The binder covered a surface of helices and connecting loops on a DUF3775 domain-containing protein from Paracoccus. This surface was rich in glutamates, interspersed with arginines and aromatic side chains. The binder was a 122-residue nanobody (VHH), numbered here sequentially along the chain, as is the target. All structures and outcomes below came from computation, and none was measured.

Target sequence: MLHVTADKIAFVILLAREADSAHGNAARAELREFLDGLNADELAGLVAIMWVGRETFLPDELSEAFETAQAERGERPGDYLTAEPQLADFLEVGLAALGLSPEDEADRIQHPV

Starting nanobody: QVQLQESGGGLVQAGGSLRLSCAVSGSISSIIAQDWYRQAPGKQRELVASLNRYGSATYADSVKGRFTITRDNAKNTVYLQMNSLKPEDTAVYYCHALVTLSDPLGTTGTYWGQGTQVTVSS

At the outset, the binder's CDR1 met target Arg54 and Phe57, CDR2 lay along the target from Glu55 to Glu64, and CDR3 reached target Trp51, Tyr80 and the stretch from Thr68 to Arg73. Framework residues contacted target Arg54, Glu84, Pro85, Gln86 and Phe90. Each candidate carried mutations in the binder and was compared with the reference, the best design up to that point.

For Thr110Val, in CDR3, the prediction was essentially no change in binding. Like threonine, the similarly sized valine lay against target Tyr80 and hydrogen-bonded through its backbone to target Glu72, which it now also packed against. The hydroxyl appeared dispensable, and the starting design remained the reference.

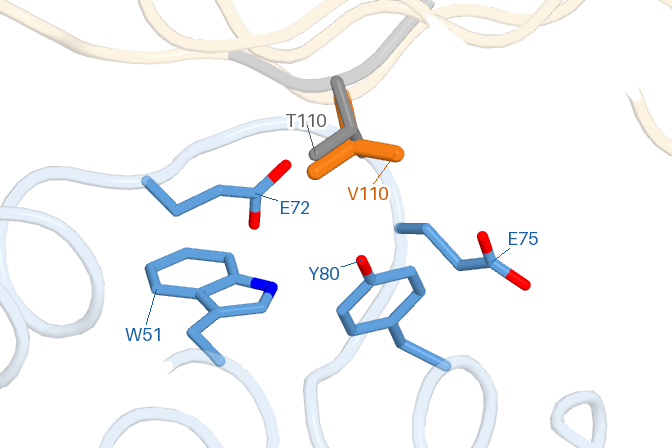
Thr110Val beside target Trp51, Glu72, Glu75 and Tyr80, with the old side chain gray, the new one orange and target residues blue. Throughout, dashed lines are the polar contacts of just the one model drawn; the description keeps to bonds found in a majority of the models.

Following Thr100Val, also in CDR3, the binder was expected to hold the target about as tightly as the reference. Neither residue made a lasting contact, so replacing a hydroxyl with a methyl group presumably mattered little. The mutation was not retained.

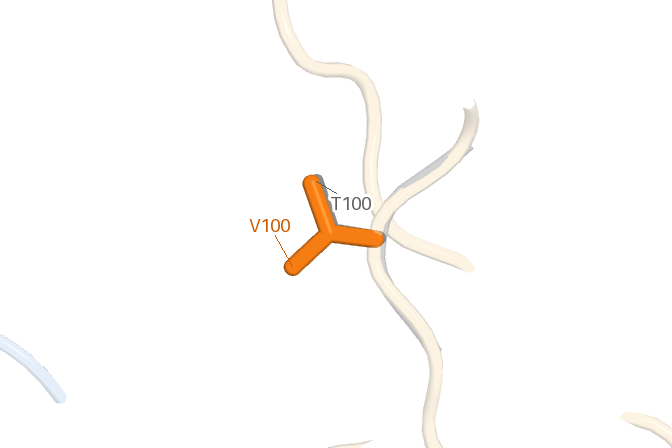
Thr100Val, with no target residue near enough to be drawn.

The combined effect of Tyr54Arg in CDR2 and Val99Ala and Thr107Ser in CDR3 was to reduce predicted binding. Tyr54 had packed against target Leu58 and Glu61 and hydrogen-bonded to the latter. Arginine still touched the leucine but met the glutamate through a salt bridge, perhaps a poor exchange for ring packing at a water-exposed site. Position 99 stayed out of contact and position 107 stayed against target Arg73. The reference stood.

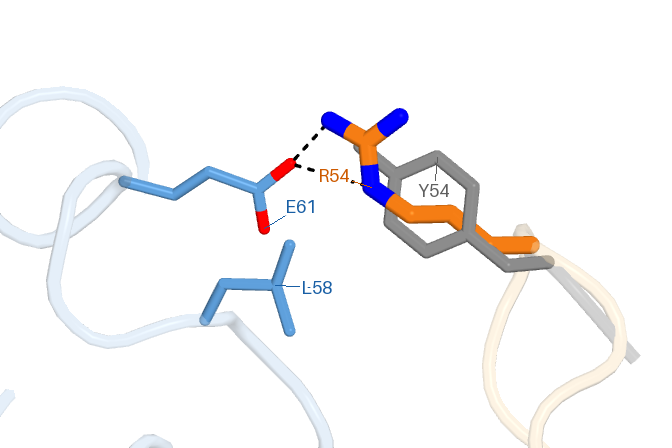
Tyr54Arg with target Leu58 and Glu61.

The candidate bearing Arg53Asn and Thr58Trp in CDR2 and Thr107Gln in CDR3 was judged by the prediction to be far less able to bind. Short, neutral Asn53 gave up the arginine's salt bridges to target Glu61 and Glu64 and its packing on target Phe57. Position 58 shifted from target Glu55 to Phe90, while Gln107 added a hydrogen bond to target Arg73. Losing a positive charge beside acidic residues was a plausible cause, though untested alone, and the set was discarded.

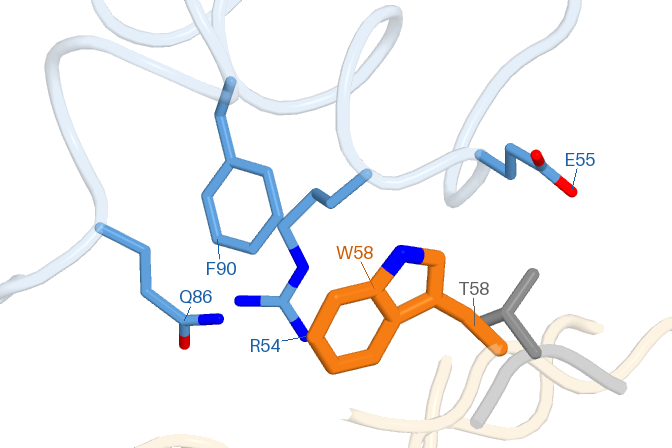
Thr58Trp among target Arg54, Glu55, Gln86 and Phe90.

For Ala33Thr in CDR1 with Leu98Asn and Gly109Pro in CDR3, the computed outcome was much worse binding. Leu98 had packed against target Trp51 and Thr68, whereas Ala33 and Gly109 had only grazed target Thr56 and Glu72, respectively. The candidate could not be placed reliably on the target and was dropped. A polar amide may have suited the tryptophan poorly, or proline may have constrained the loop.

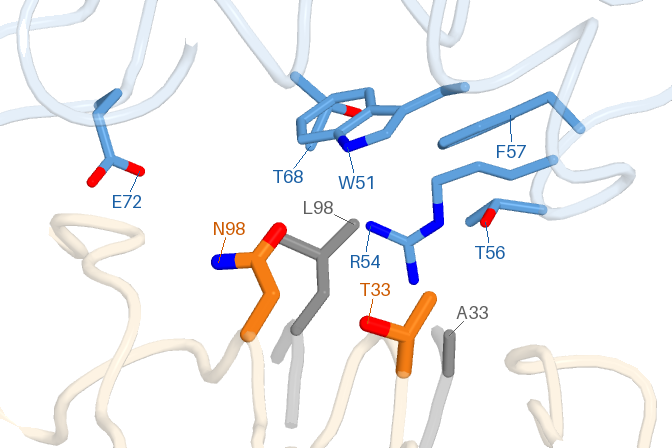
Leu98Asn and Ala33Thr near target Trp51, Arg54, Thr56, Phe57, Thr68 and Glu72.

After Asn52Leu and Tyr54Met in CDR2 and Leu98Phe in CDR3, the binder was expected to bind far less tightly. No dependable arrangement of the complex emerged, and the reference was kept. The new side chains could not reproduce the hydrogen bonds from Asn52 to the target Glu55 backbone or from Tyr54 to target Glu61, and phenylalanine may have crowded target Trp51.

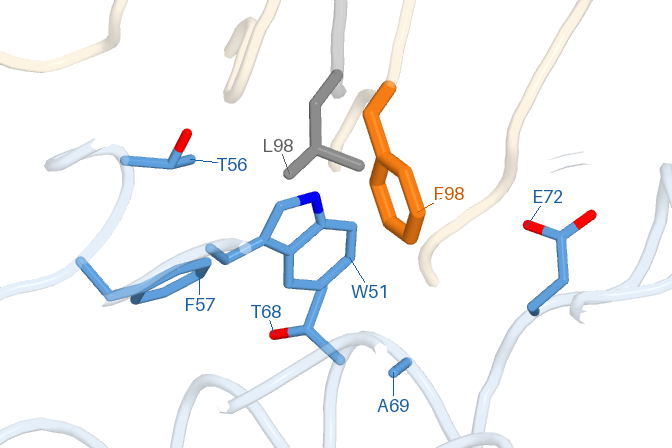
Leu98Phe near target Trp51, Thr56, Phe57, Thr68, Ala69 and Glu72.

Together, Thr108Ile, Gly109Ser and Thr110Trp in CDR3 sharply reduced modelled binding. Thr108 had hydrogen-bonded to the target backbone at Thr68, Ala71, Glu72 and Arg73, but isoleucine merely rested against target Thr68. Ser109 made no persistent contact, and Trp110 left target Tyr80 for Trp51 and Glu72, losing its backbone hydrogen bond. The loop seemed to have lost its anchoring without adequate replacement, and the candidate was set aside.

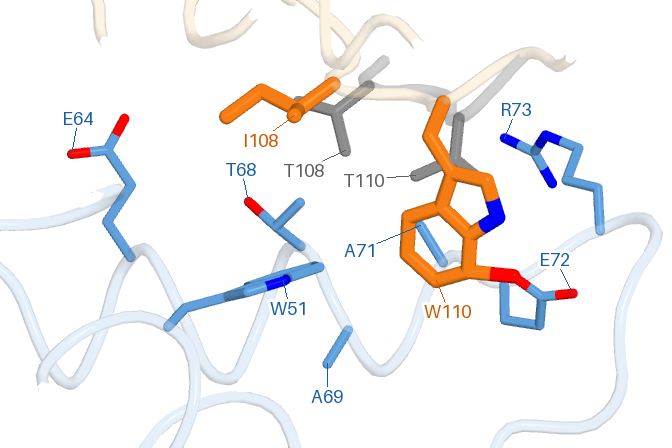
Thr108Ile and Thr110Trp near target Trp51, Thr68 and Ala71 to Arg73, with the old binder superimposed on the new pose.

The candidate with Thr100Val, Leu105Gly and Thr108Trp, all in CDR3, was predicted to be better able to bind, and became the reference. Trp108 packed against target Trp51, Ala69, Ala71 and Tyr80 and hydrogen-bonded to the target backbone at Thr68 and Ala69. Its broad ring plausibly compensated for the threonine's other hydrogen bonds, and for the lost contacts of Leu98 with target Thr68 and Thr110 with target Glu72. Positions 100 and 105 had no stable contacts before or after, although an effect of glycine on loop shape could not be excluded.

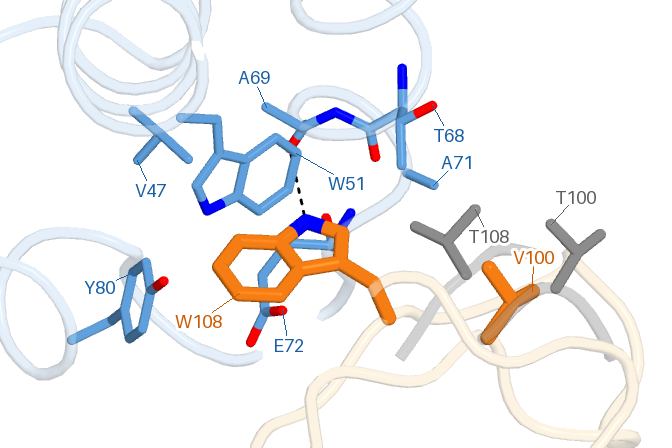
Thr108Trp and Thr100Val with target Val47, Trp51, Thr68, Ala69, Ala71, Glu72 and Tyr80.

For Ile32Pro and Ala33Val in CDR1 with Tyr54Leu in CDR2, the forecast was much weaker binding. Ile32 had lain against target Phe57, Ala33 had brushed target Arg54 and Thr56, and Tyr54 had hydrogen-bonded to target Glu61. The candidate's position was uncertain, and it was not pursued. Proline may have distorted CDR1, and leucine offered the glutamate no polar partner.

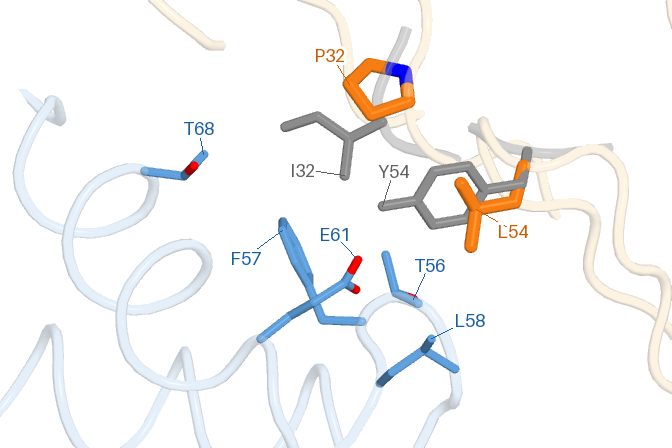
Tyr54Leu and Ile32Pro, overlaid on the earlier design's pose, near target Thr56, Phe57, Leu58, Glu61 and Thr68.

With Asp35Met in CDR1, Tyr54Asp in CDR2 and Trp108Phe in CDR3, the binder was expected to hold the target much less tightly. No trustworthy pose was obtained, so the reference stood and the causes could only be inferred. Methionine removed the charge that paired with target Arg54, aspartate would face the like charge of target Glu61, and phenylalanine lacked tryptophan's breadth and ring NH donor.

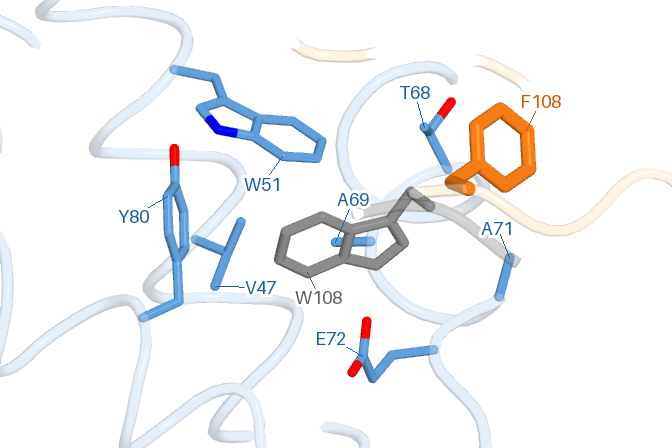
Trp108Phe, overlaid on the earlier design's pose, among target Val47, Trp51, Thr68, Ala69, Ala71, Glu72 and Tyr80.

Introducing Asn52Tyr and Thr58Arg in CDR2 and Gly105Gln in CDR3 greatly lowered predicted binding. Asn52 had sat against target Thr56, Thr58 had just reached target Arg54 and Glu55, and Gly105 had no regular partner. This candidate also lacked a convincing pose and was abandoned. Tyrosine may have been too bulky, or the new arginine repelled by target Arg54.

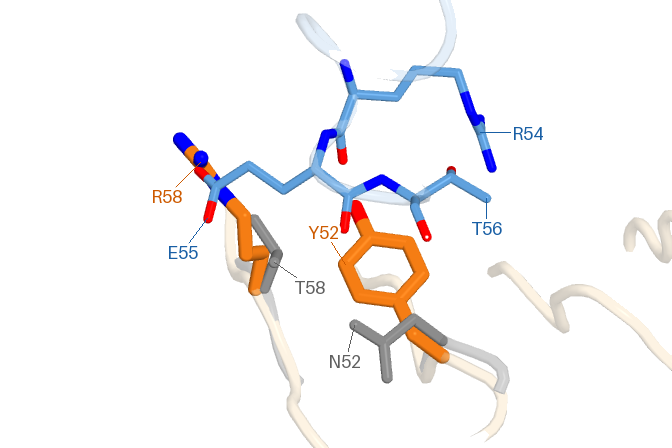
Asn52Tyr and Thr58Arg, overlaid on the earlier design's pose, beside target Arg54, Glu55 and Thr56.

The Leu98Ile candidate, altered in CDR3, was predicted to be better able to bind and was adopted as the reference. Both isomers packed against target Trp51, so the contacts did not explain the gain. Branching nearer the backbone may have improved the fit or steadied the base of the loop.

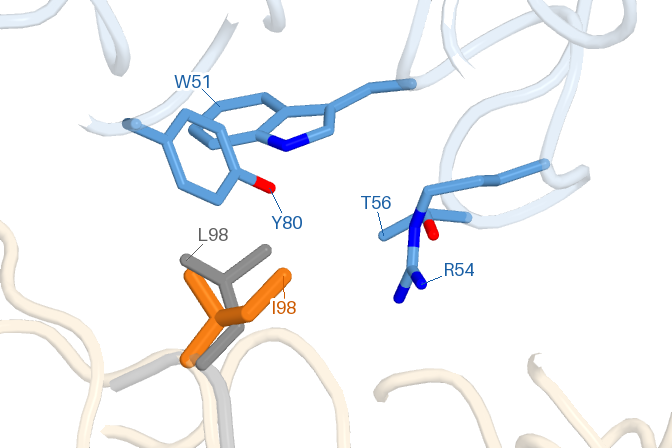
Leu98Ile with target Trp51, Arg54, Thr56 and Tyr80.

For Arg53Lys, in CDR2, the computed verdict was little or no change in binding. Lysine preserved the salt bridge to target Glu64 while relinquishing target Glu61 and Phe57, suggesting that the surviving charge pair was sufficient. The reference was unchanged.

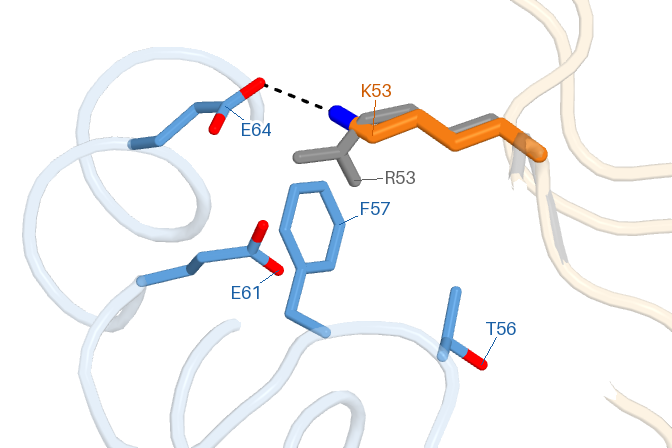
Arg53Lys with target Thr56, Phe57, Glu61 and Glu64.

Following Arg53Lys combined with Thr107Ser and Thr110Val in CDR3, the binder was expected to bind about as tightly as the reference. Lys53 again paired only with target Glu64. Ser107 lost the packing against target Glu72 but kept the hydrogen bond to its backbone and the contact with target Arg73. Val110 stayed on target Tyr80 without the hydrogen bond that Thr110 now made to target Glu75. These losses appeared tolerable, but the set was not adopted.

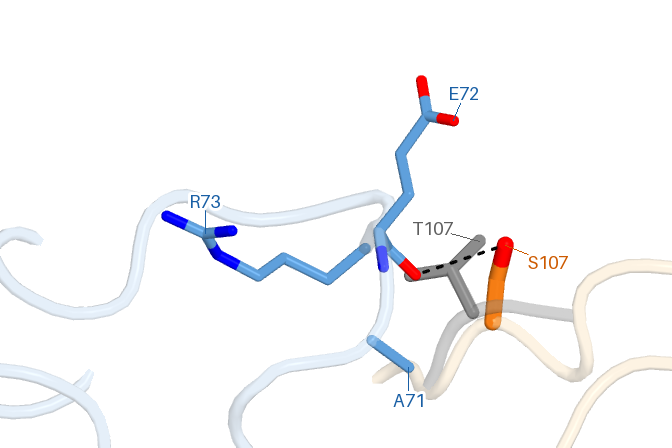
Thr107Ser beside target Ala71, Glu72 and Arg73.

Val99Ala, in CDR3, left predicted binding much as it was and was not kept. Neither residue engaged the target consistently. As Thr107Ser had also been tolerated, Tyr54Arg became the likeliest cause of the earlier decline when all three were combined.

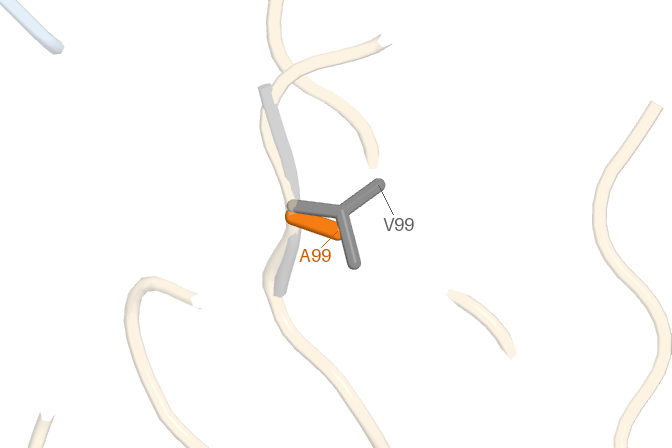
Val99Ala, with no target residue close enough to appear.

The candidate carrying Tyr54Arg in CDR2 with Thr107Ser and Trp108Thr in CDR3 was modelled as far less able to bind. Arg54 of the binder again formed a salt bridge to target Glu61, and Ser107 touched only target Arg73. Thr108 recovered its original hydrogen bonds, and Thr110 its backbone bond to target Glu72, but the tryptophan's packing against target Val47, Trp51, Ala69 and Tyr80 disappeared. Polar contacts seemed a poor substitute for that buried surface, although Tyr54Arg probably contributed. The reference was retained.

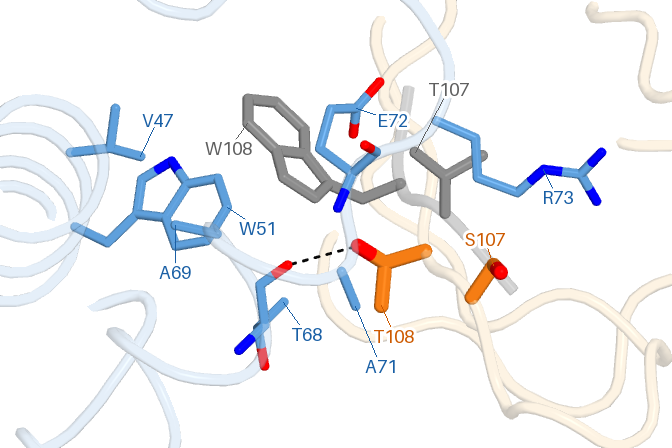
Trp108Thr and Thr107Ser near target Val47, Trp51, Thr68, Ala69 and Ala71 to Arg73.

For Thr110Ile, in CDR3, the prediction was much worse binding, and the mutation was rejected. Isoleucine stayed against target Tyr80 and lost the hydrogen bond to target Glu75. Valine had lost the same bond without evident cost, so the contacts alone did not account for the decline. The extra carbon may have exceeded the available space.

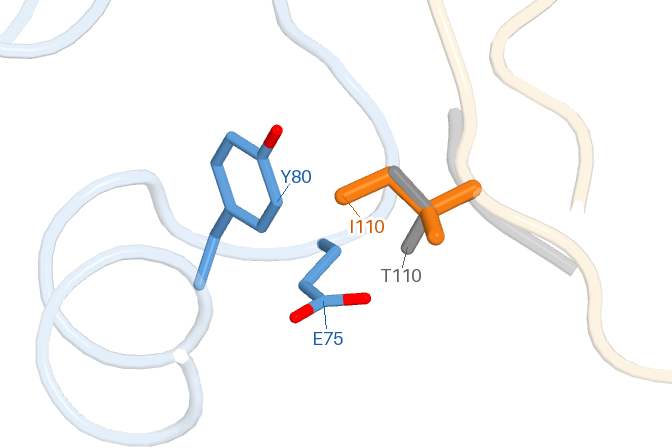
Thr110Ile with target Glu75 and Tyr80.

After Arg53Lys in CDR2 with Thr107Ser and Gly109Tyr in CDR3, the binder was expected to bind more tightly, and all three were carried forward. Lys53 kept only the salt bridge to target Glu64, and Ser107 kept target Arg73 while releasing Glu72. Tyr109 packed against target Gly74, where glycine had made no stable contact. Elsewhere, Ile32 gained packing on target Trp51 and Thr56, and Trp108 formed a backbone hydrogen bond with target Glu75. Since the first two mutations had been neutral in another combination, the tyrosine was the likeliest contributor, though it was never tested alone.

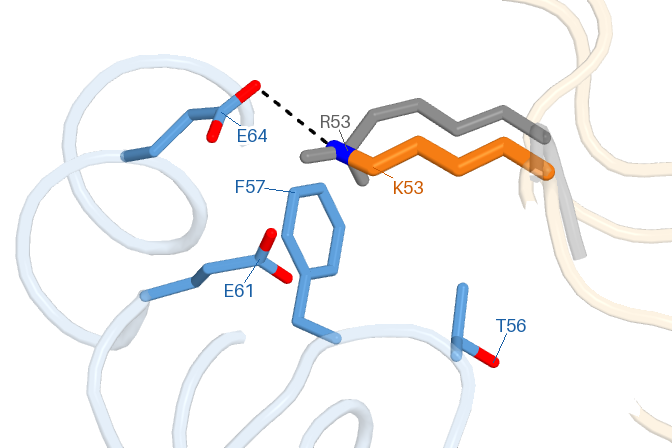
Arg53Lys among target Thr56, Phe57, Glu61 and Glu64.

This candidate was the best overall, with a confidently modelled interface and far better predicted binding than the start. It carried Arg53Lys, Leu98Ile, Thr100Val, Leu105Gly, Thr107Ser, Thr108Trp and Gly109Tyr. Within its CDR3, Val100 now touched target Thr68, Asp103 formed a salt bridge with target Arg73, and the backbones of Gly105 and Gly106 hydrogen-bonded to that of target Glu72.

Final nanobody: QVQLQESGGGLVQAGGSLRLSCAVSGSISSIIAQDWYRQAPGKQRELVASLNKYGSATYADSVKGRFTITRDNAKNTVYLQMNSLKPEDTAVYYCHAIVVLSDPGGSWYTYWGQGTQVTVSS

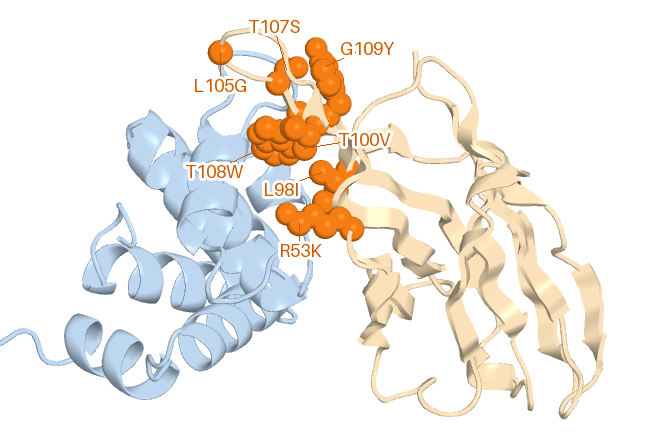
The whole final complex, with the target pale blue, the binder pale orange and side chains differing from the start as orange spheres.

Overall, the predictions favored hydrophobic packing around target Trp51, supplied by the binder's Trp108, Ile98 and Ile32, with the tryptophan also reaching target Val47, Ala69 and Tyr80. Binder position 110 suited a small branched residue, threonine or valine, while 109 accommodated tyrosine against target Gly74. In CDR2, the better designs kept Asn52 beside target Glu55 and Thr56, arginine or lysine at 53 facing target Glu64, and Tyr54 on target Leu58 and Glu61. They also kept Asp35 paired with target Arg54, and the untested framework contacts of Tyr37, Gln44 and Leu47. The clearest change to avoid was enlarging position 110 to isoleucine. Removing the charges at 35 or 53, replacing Asn52, Tyr54 or Trp108, placing a polar or aromatic residue at 98, and introducing proline at 32 or 109 were also disfavored, although only on the evidence of combined mutations.